# Side-chain swaps in a minibinder against an IS200-like transposase domain

The target was a transposase IS200-like domain-containing protein from unclassified bacteria.

Target sequence: MKLKKCKRFNDLNCAHELTFSCYKNQSFLTKERTRSYFIEAVVQAKEKHNFHLWAYVIMPEHVHMLIYPIYENYSISNILLSIKQSVSRKALIYLRKHNPDGLKWLATGQKHTPYRFWQDGGGYDRNVISREALIKMVDYIHNNPVRRGLVKNPEDWKWSSIKGWSGNGKGPIPIDIDSFPVI

Starting binder sequence: DEEQERRVDEANEKAMEKAKEEGIELTADMPEDEVLFIIAKLMLKLGLDDVVENILPKGDEEFLAAVRSD

Predicted structure:
């Protein structure tokens, strides 16, 4: 049994790996419009909720984020709500106004929750405590497109933080790499 | 248009703050339409009626009536 330690991040905070998926694992995030909604949502959430973004990947049907809340009184539930609600709100408004036939892909068949952009629940939240676990998590996130057969090299996937880490450019969402713990 | 999207984002943030003030809990696992319904009602309380009408699809009068009836 391994003990978790939260010693290196403001003594009380941990880094969090967040994962959440589109409804029925559909590829809603292959579209430029929904990617833009997600990118905007993360940028806005960073400022509103005061967290560092260390790594991410936007997959066709789900996302991974590695974040570090800056202040002690934070809420992962509120961070997830801000991101997920912003994307789903904008997607539903767009579909209702400009492409009502597209709503069928979000339809649940349920009276009280007729549409969903995201899969049920708040998503997945895992504490990442040690520097070794953080480095492995960054690699895991960046290699997700390779493991899923989308590209042969992580650097070929435009929709991740890999280029900010490798020094070969910037991804679509600014990351706070200077705040990442070094040895 | 970009200005209208910014207005909707600002109204949404005001509604989220109003929810906190009134003790209305919004969580990440709530149904997305339920969250939108609550937010729309709070926007009406804040006098942001034009924003609510701009975010609803044409012909979705049942949803709008439900928002306004409470």
């Amino acid at each position: 049994m391994k003990l978790k330690k939260c010693k290196r991040f403001n003594d009380l905070n941990c880094a969090h790996e967040l994962t959440f998926s589109c409804y029925k694992n559909q590829s809603f995030l292959t579209k430029e419009r929904t990617r833009s909604y997600f990118i905007e949502a993360v940028v806005q959430a960073k400022e509103k909720h005061n967290f560092h973004l260390w790594a991410y990947v936007i997959m066709p049907e789900h996302v991974h984020m590695l974040i570090y809340p800056i202040y002690e009184n934070y809420s992962i539930s509120n961070i997830l709500l801000s991101i997920k609600q912003s994307v789903s709100r904008k997607a539903l408004i767009y579909l209702r106004k400009h492409n009502p036939d597209g709503l069928k892909w979000l339809a649940t068949g349920q009276k009280h929750t007729p549409y969903r952009f995201w899969q049920d629940g708040g998503g997945y939240d895992r504490n990442v405590i040690s520097r070794e676990a953080l480095i492995k998590m960054v690699d895991y996130i960046h290699n997700n497109p390779v493991r899923r057969g989308l590209v042969k090299n992580p650097e070929d996937w435009k929709w991740s933080s890999i280029k900010g880490w490798s020094g070969n450019g910037k991804g679509p969402i600014p990351i706070d790499i200077d705040s990442f713990p070094v040895i | 248009d970009e200005e209208q999207e910014r207005r909707v984002d600002e109204a949404n943030e005001k509604a989220m703050e109003k929810a906190k003030e009134e003790g209305i809990e919004l969580t990440a696992d709530m149904p997305e339409d339920e969250v939108l319904f609550i937010i729309a009602k709070l926007m009406l309380k804040l006098g942001l009626d034009d924003v609510v009408e701009n975010i609803l699809p044409k012909g979705d009068e049942e949803f709008l009536a439900a928002v306004r009836s409470d």

All structures and outcomes below were predicted rather than measured, and real binding may differ.

## Trial 1: Glu32Asp

The first swap shortened Glu32, in the binder's second helix, by one methylene. The starting design could not be placed reliably, so the glutamate's contacts were unknown. Binding was computed to be tighter, and the variant became the current lead. Asp32 lay against target Ser88 and Trp118 and hydrogen-bonded to the backbone of Phe117 and Trp118. The shorter side chain probably held its carboxylate at a suitable distance from those backbone amides.

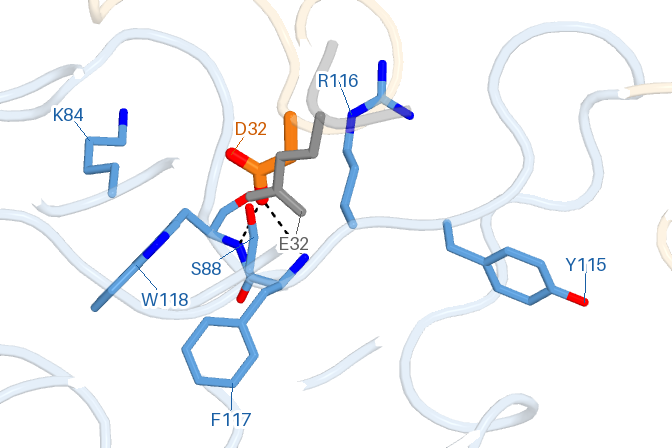
Glu32Asp, with the old side chain in gray, the new in orange, and target residues including Ser88, Phe117 and Trp118 in blue. Each close-up shows one of several predicted models, with close polar atoms joined by dashes; the text counts only contacts that most of the models share.

## Trial 2: Thr27Ser

Binder loop residue Thr27, which grazed target Ser77 and Leu81, became serine. Predicted binding was on par with the current lead, which was retained. Serine made the same marginal contacts, suggesting that the methyl group mattered little. A hydrogen bond from binder Gln4 to target Lys97 disappeared without evident cost.

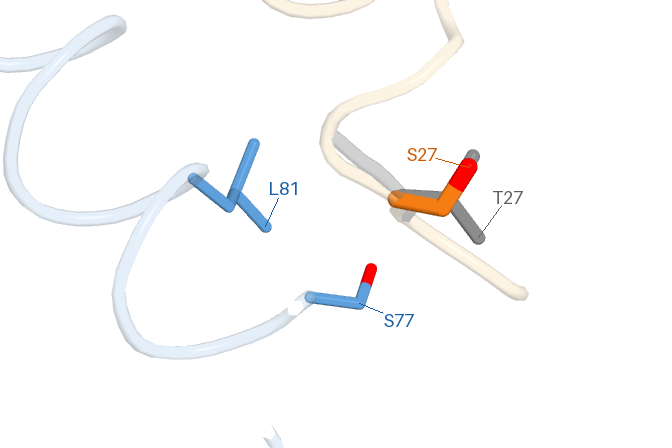
Thr27Ser beside target Ser77 and Leu81.

## Trial 3: Asn12Phe, Asp32Ala and Lys58Gln

Three polar binder residues were replaced. Asn12 had hydrogen-bonded to target Gln85 and Arg89, Asp32 to the backbone of Phe117 and Trp118, and Lys58 had rested against Arg96. The model indicated a far worse binder, with no dependable placement. Losing the aspartate's hydrogen bonds was a plausible cause, although the swaps could not be separated.

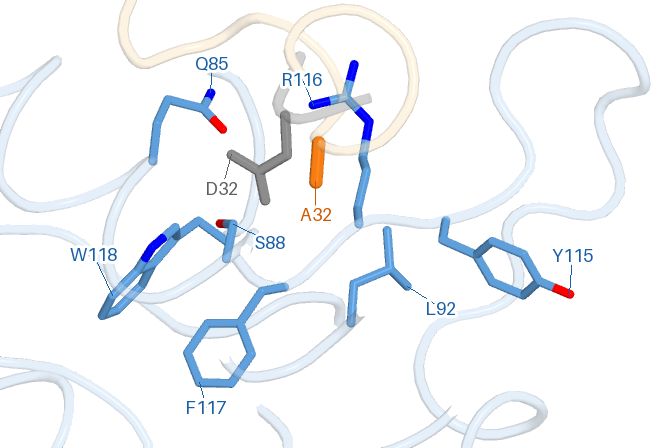
Asp32Ala among target residues including Ser88, Phe117 and Trp118.

## Trial 4: Glu53Gln, Pro57Asp and Glu62Gly

Before these swaps, binder Glu53 hydrogen-bonded through its backbone to target Arg96, Pro57 lay against Tyr115, and Glu62 brushed Lys111. The calculation gave weaker binding than for the current lead. Asp57 met target Arg96, but Gln53 and Gly62 made no persistent contact. Glycine may also have destabilized the fourth helix, though no single swap could be blamed.

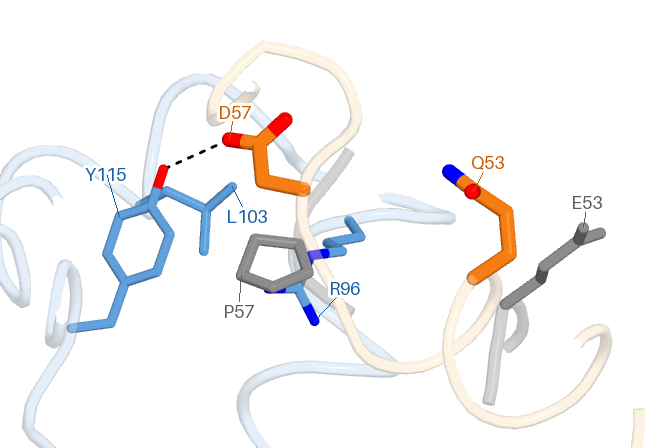
Pro57Asp and Glu53Gln with target Arg96, Leu103 and Tyr115.

## Trial 5: Pro31His

Histidine replaced Pro31, a binder loop residue resting on target Arg116. The variant was expected to bind more weakly than the current lead. His31 kept that contact and added hydrogen bonds to target Arg116 and Asp120, so its contacts did not explain the decline. Proline's rigidity may have helped to position the neighboring Asp32.

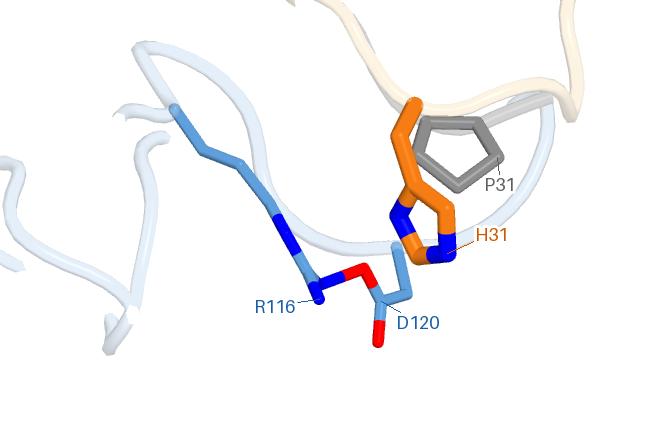
Pro31His beside target Arg116 and Asp120.

## Trial 6: Asp33His, Ile55Phe and Leu56Ala

Binder Asp33 had lain along target Thr113, Pro114 and Tyr115 and formed a salt bridge with Arg116. In the third helix, Ile55 had contacted target Ile93, and the Leu56 backbone had hydrogen-bonded to Arg96. Swapping all three gave a worse predicted binder, whose position was uncertain. Bulkier rings or the loss of leucine's nonpolar surface could have disturbed the fit.

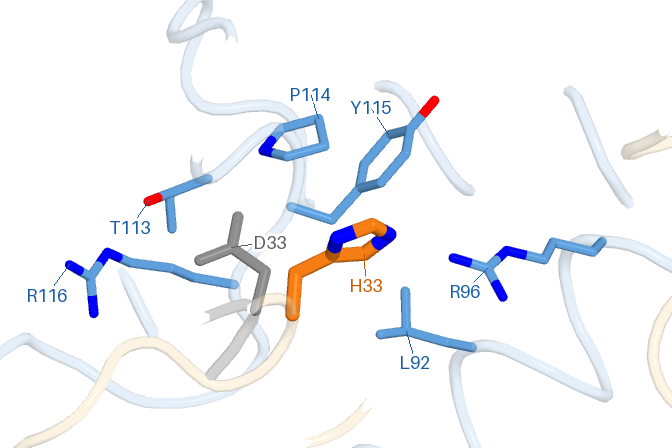
Asp33His with target residues including Thr113, Pro114, Tyr115 and Arg116.

## Trial 7: Asn12Glu

Asn12, in the binder's first helix, had hydrogen-bonded to target Gln85 and Arg89. With glutamate there, computed binding weakened. Glu12 formed a salt bridge with Arg89 and some packing was gained elsewhere, but the bridges from binder Asp9 to target Lys90 and from Glu13 to Lys48 were lost. The new charge pair may have shifted the helix at their expense.

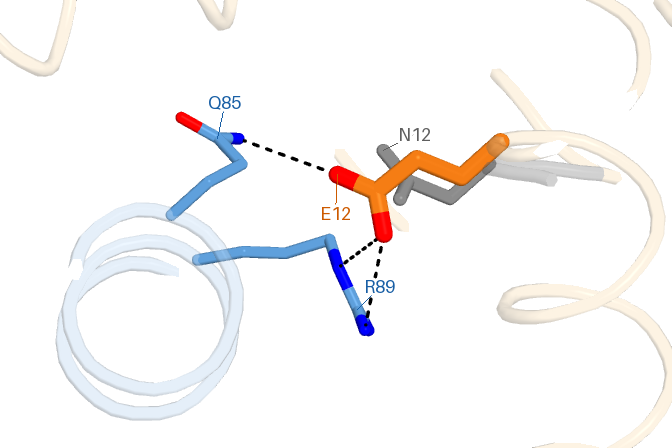
Asn12Glu beside target Gln85 and Arg89.

## Trial 8: Ala28Thr

Binder loop residue Ala28 nestled against target Ser77, Leu80 and Leu81, its backbone hydrogen-bonded to Ser77 and Lys84. The threonine variant was expected to bind far more weakly than the current lead. No reliable complex emerged, possibly because a branched side chain could not fit where the backbone approached so closely.

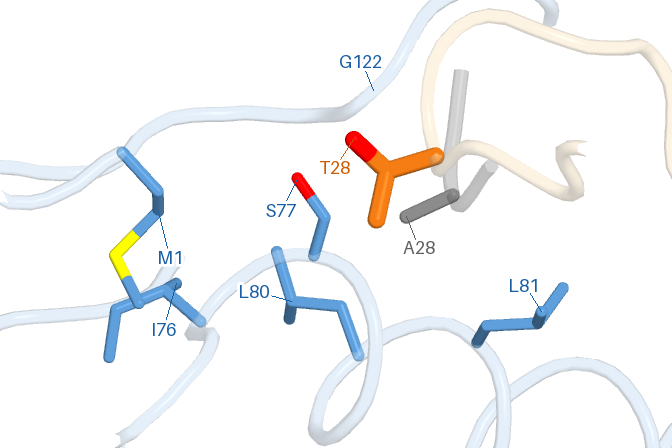
Ala28Thr among target residues including Ser77, Leu80 and Leu81.

## Trial 9: Ala28Arg

The same alanine, tucked against the target helix, was swapped for arginine. This too was predicted to be a far worse binder and could not be placed with confidence. That both a short branched residue and a long flexible one fared poorly suggested a lack of room.

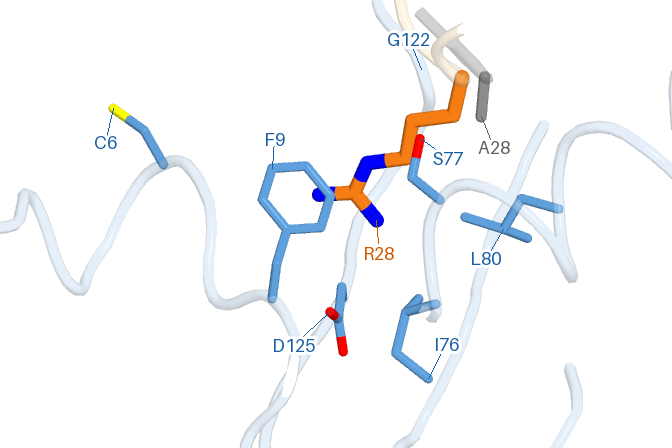
Ala28Arg among target residues including Ser77, Leu80 and Asp125.

## Trial 10: Val8Leu, Ile39Val and Phe63Trp

Binder Val8 had only just reached target Arg89 and Ile93, Ile39 had skimmed Gln85, and Phe63 had rested on Pro114. Computed binding was essentially unaltered, and the swaps were not kept. Leu8 packed more fully, Val39 remained peripheral, and Trp63 exchanged Pro114 for a faint contact with target Arg96. Gains and losses may have cancelled.

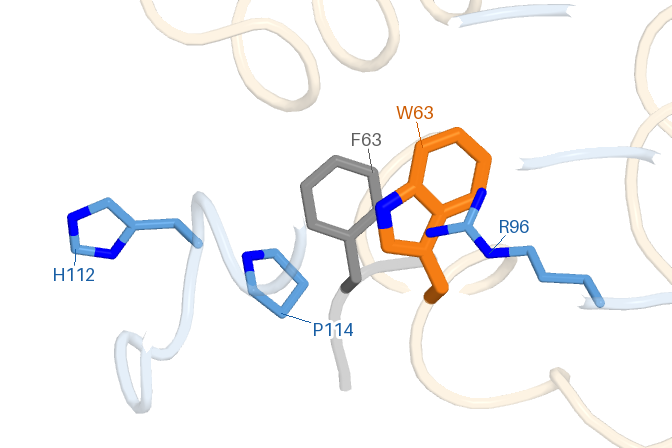
Phe63Trp with target Arg96, His112 and Pro114.

## Trial 11: Pro57Leu

Leucine replaced Pro57, which ended the binder's third helix and contacted target Tyr115. The variant was expected to bind far more strongly and became the current lead. Leu57 itself only grazed target Arg96, but binder Val35, Leu56 and Asp60 gained packing against target Gln85, Arg89 and Arg96, respectively, while Met16 loosened from Leu81. The benefit was probably indirect, with a less constrained backbone letting neighbors settle. Removing proline had not sufficed in trial 4, where aspartate came with other swaps.

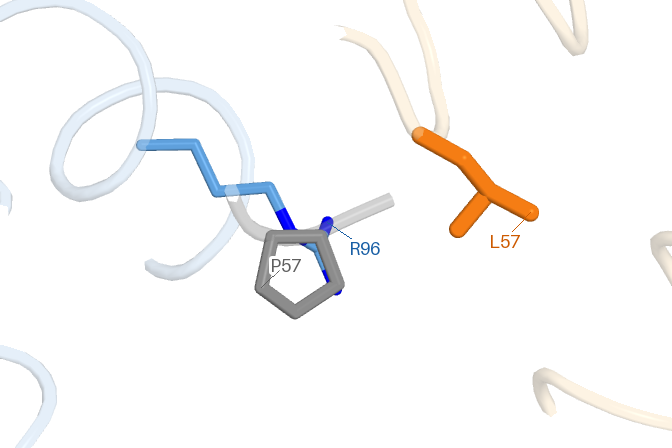
Pro57Leu near target Arg96, with the old binder laid onto the new pose.

## Trial 12: Asp29Glu and Phe63Tyr

Binder Asp29 had shared a backbone hydrogen bond with target Gly121, and Phe63 had lain on Pro114. Together the swaps yielded a better predicted binder, and both were carried forward. Glu29 kept that bond, packed against target Met1, Gly121 and Gly122, and hydrogen-bonded to the Met1 backbone. Tyr63 and binder Phe37 both gained contact with target His112. Greater reach at either swapped position may have helped.

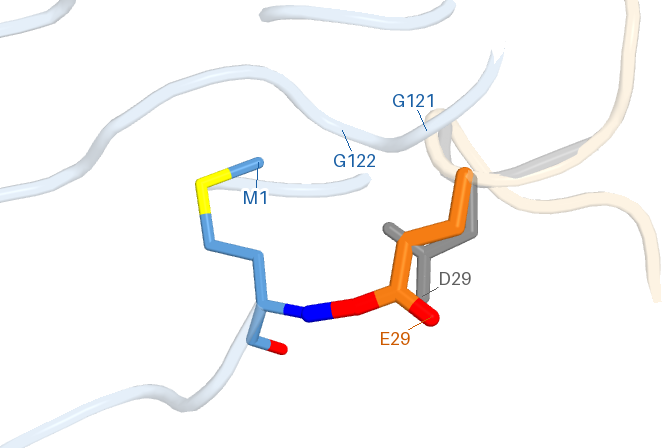
Asp29Glu beside target Met1, Gly121 and Gly122.

## Trial 13: Met16Leu, Asp33Ala and Ala66His

Binder Met16 had lightly touched target Leu81 and Gln85, Asp33 had contacted Thr113 and Tyr115 and paired with Arg116, and Ala66 had grazed His112. Computed binding tightened, and all three swaps entered the current lead. Leu16 brushed target Lys48, Ala33 sat against Thr113 and Arg116, and His66 met Lys111 and hydrogen-bonded to His112. Binder Asp32 took up the Arg116 salt bridge and gained a hydrogen bond to Ser88. These gains apparently outweighed losses at binder positions 28, 29 and 35, but no swap could be credited alone.

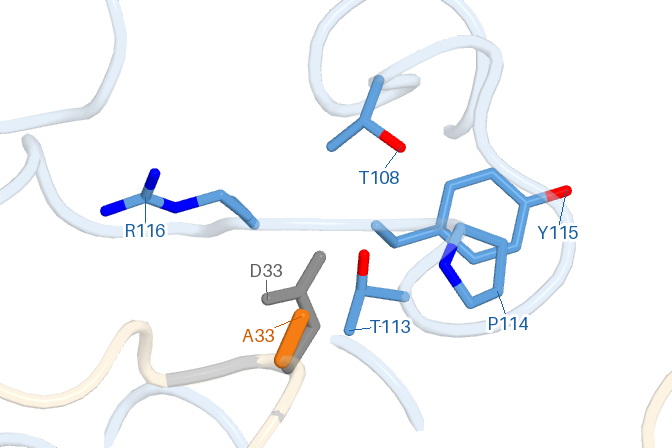
Asp33Ala with target residues including Thr113, Tyr115 and Arg116.

## Trial 14: Leu16Glu, Glu34Leu and Leu56Lys

Binder Leu16 and Glu34 had scarcely reached target Lys48 and Thr113, respectively, whereas Leu56 had packed against Arg89 and Ile93. The model indicated a far worse binder without a trustworthy placement. Lysine beside the positive Arg89 was a plausible liability, although its effect was not isolated.

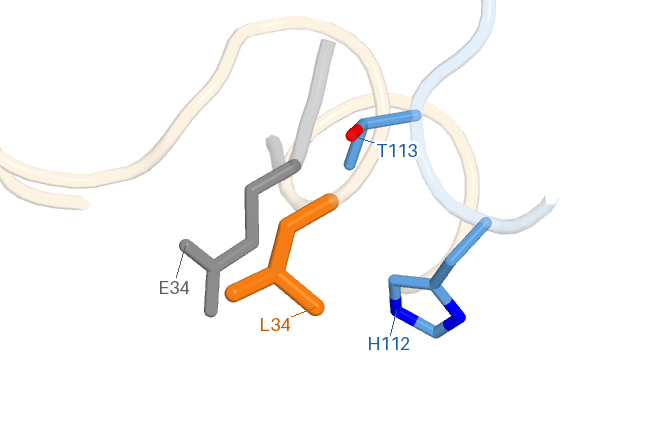
Glu34Leu near target His112 and Thr113, with the variant laid onto the earlier design's pose.

## Trial 15: Gln4Phe, Thr27Glu and Tyr63Phe

Binder Gln4 had grazed target Lys97, and Thr27 had grazed Ser77 and Leu81. Tyr63 had rested on Pro114 and hydrogen-bonded to the His112 backbone. Computed binding was far weaker, and the current lead stood. Phe4 and Glu27 remained peripheral, while Phe63 kept Pro114 but lacked the hydrogen bond. Binder Asp32 lost its salt bridge, and Phe37 and His66 lost packing against target His112 and Lys111, respectively. The tyrosine hydroxyl may have steadied this region, though the other swaps could have contributed.

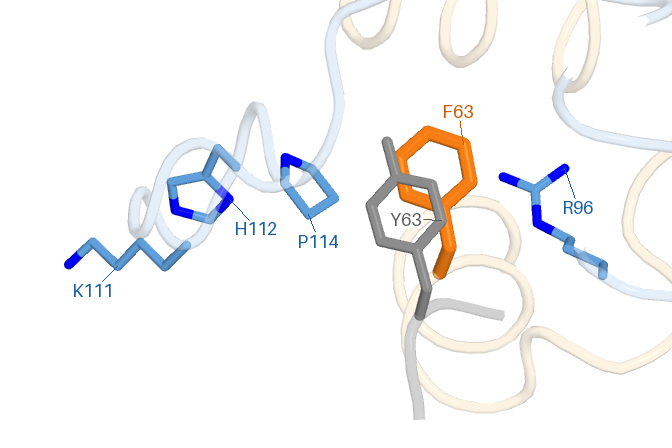
Tyr63Phe with target Arg96, Lys111, His112 and Pro114.

## The final design and what the predictions favored

The best design came from trial 13 and was predicted to bind far better than the start. It carried Met16Leu, Asp29Glu, Glu32Asp, Asp33Ala, Pro57Leu, Phe63Tyr and Ala66His.

Final binder sequence: DEEQERRVDEANEKALEKAKEEGIELTAEMPDAEVLFIIAKLMLKLGLDDVVENILLKGDEEYLAHVRSD

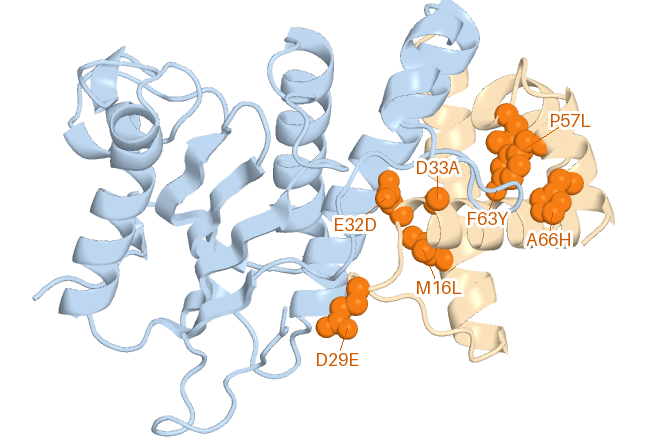
The final complex, with the target in pale blue, the binder in pale orange, and side chains differing from the start as orange spheres.

The predictions favored a short carboxylate at binder position 32, engaging target Ser88, Arg116 and the backbone of Phe117 and Trp118, with proline at 31 and a small alanine at 28. Along the target's helices, they favored neutral Asn12 against Gln85 and Arg89, and nonpolar Val8, Ile55 and Leu56 around Ile93, with leucine rather than proline at 57. Binder Asp9, Glu13 and Asp60 paired with target Arg89, Lys48 and Arg96, respectively. Against the target loop from Lys111 to Arg116, small Ala33 and the hydrogen-bonding rings of Tyr63 and His66 were favored, though, like Glu29, only in combined swaps.

The predictions disfavored larger residues at binder position 28, histidine at 31 and glutamate at 12, and, less certainly, lysine at 56 or removal of the Asp32 carboxylate or Tyr63 hydroxyl.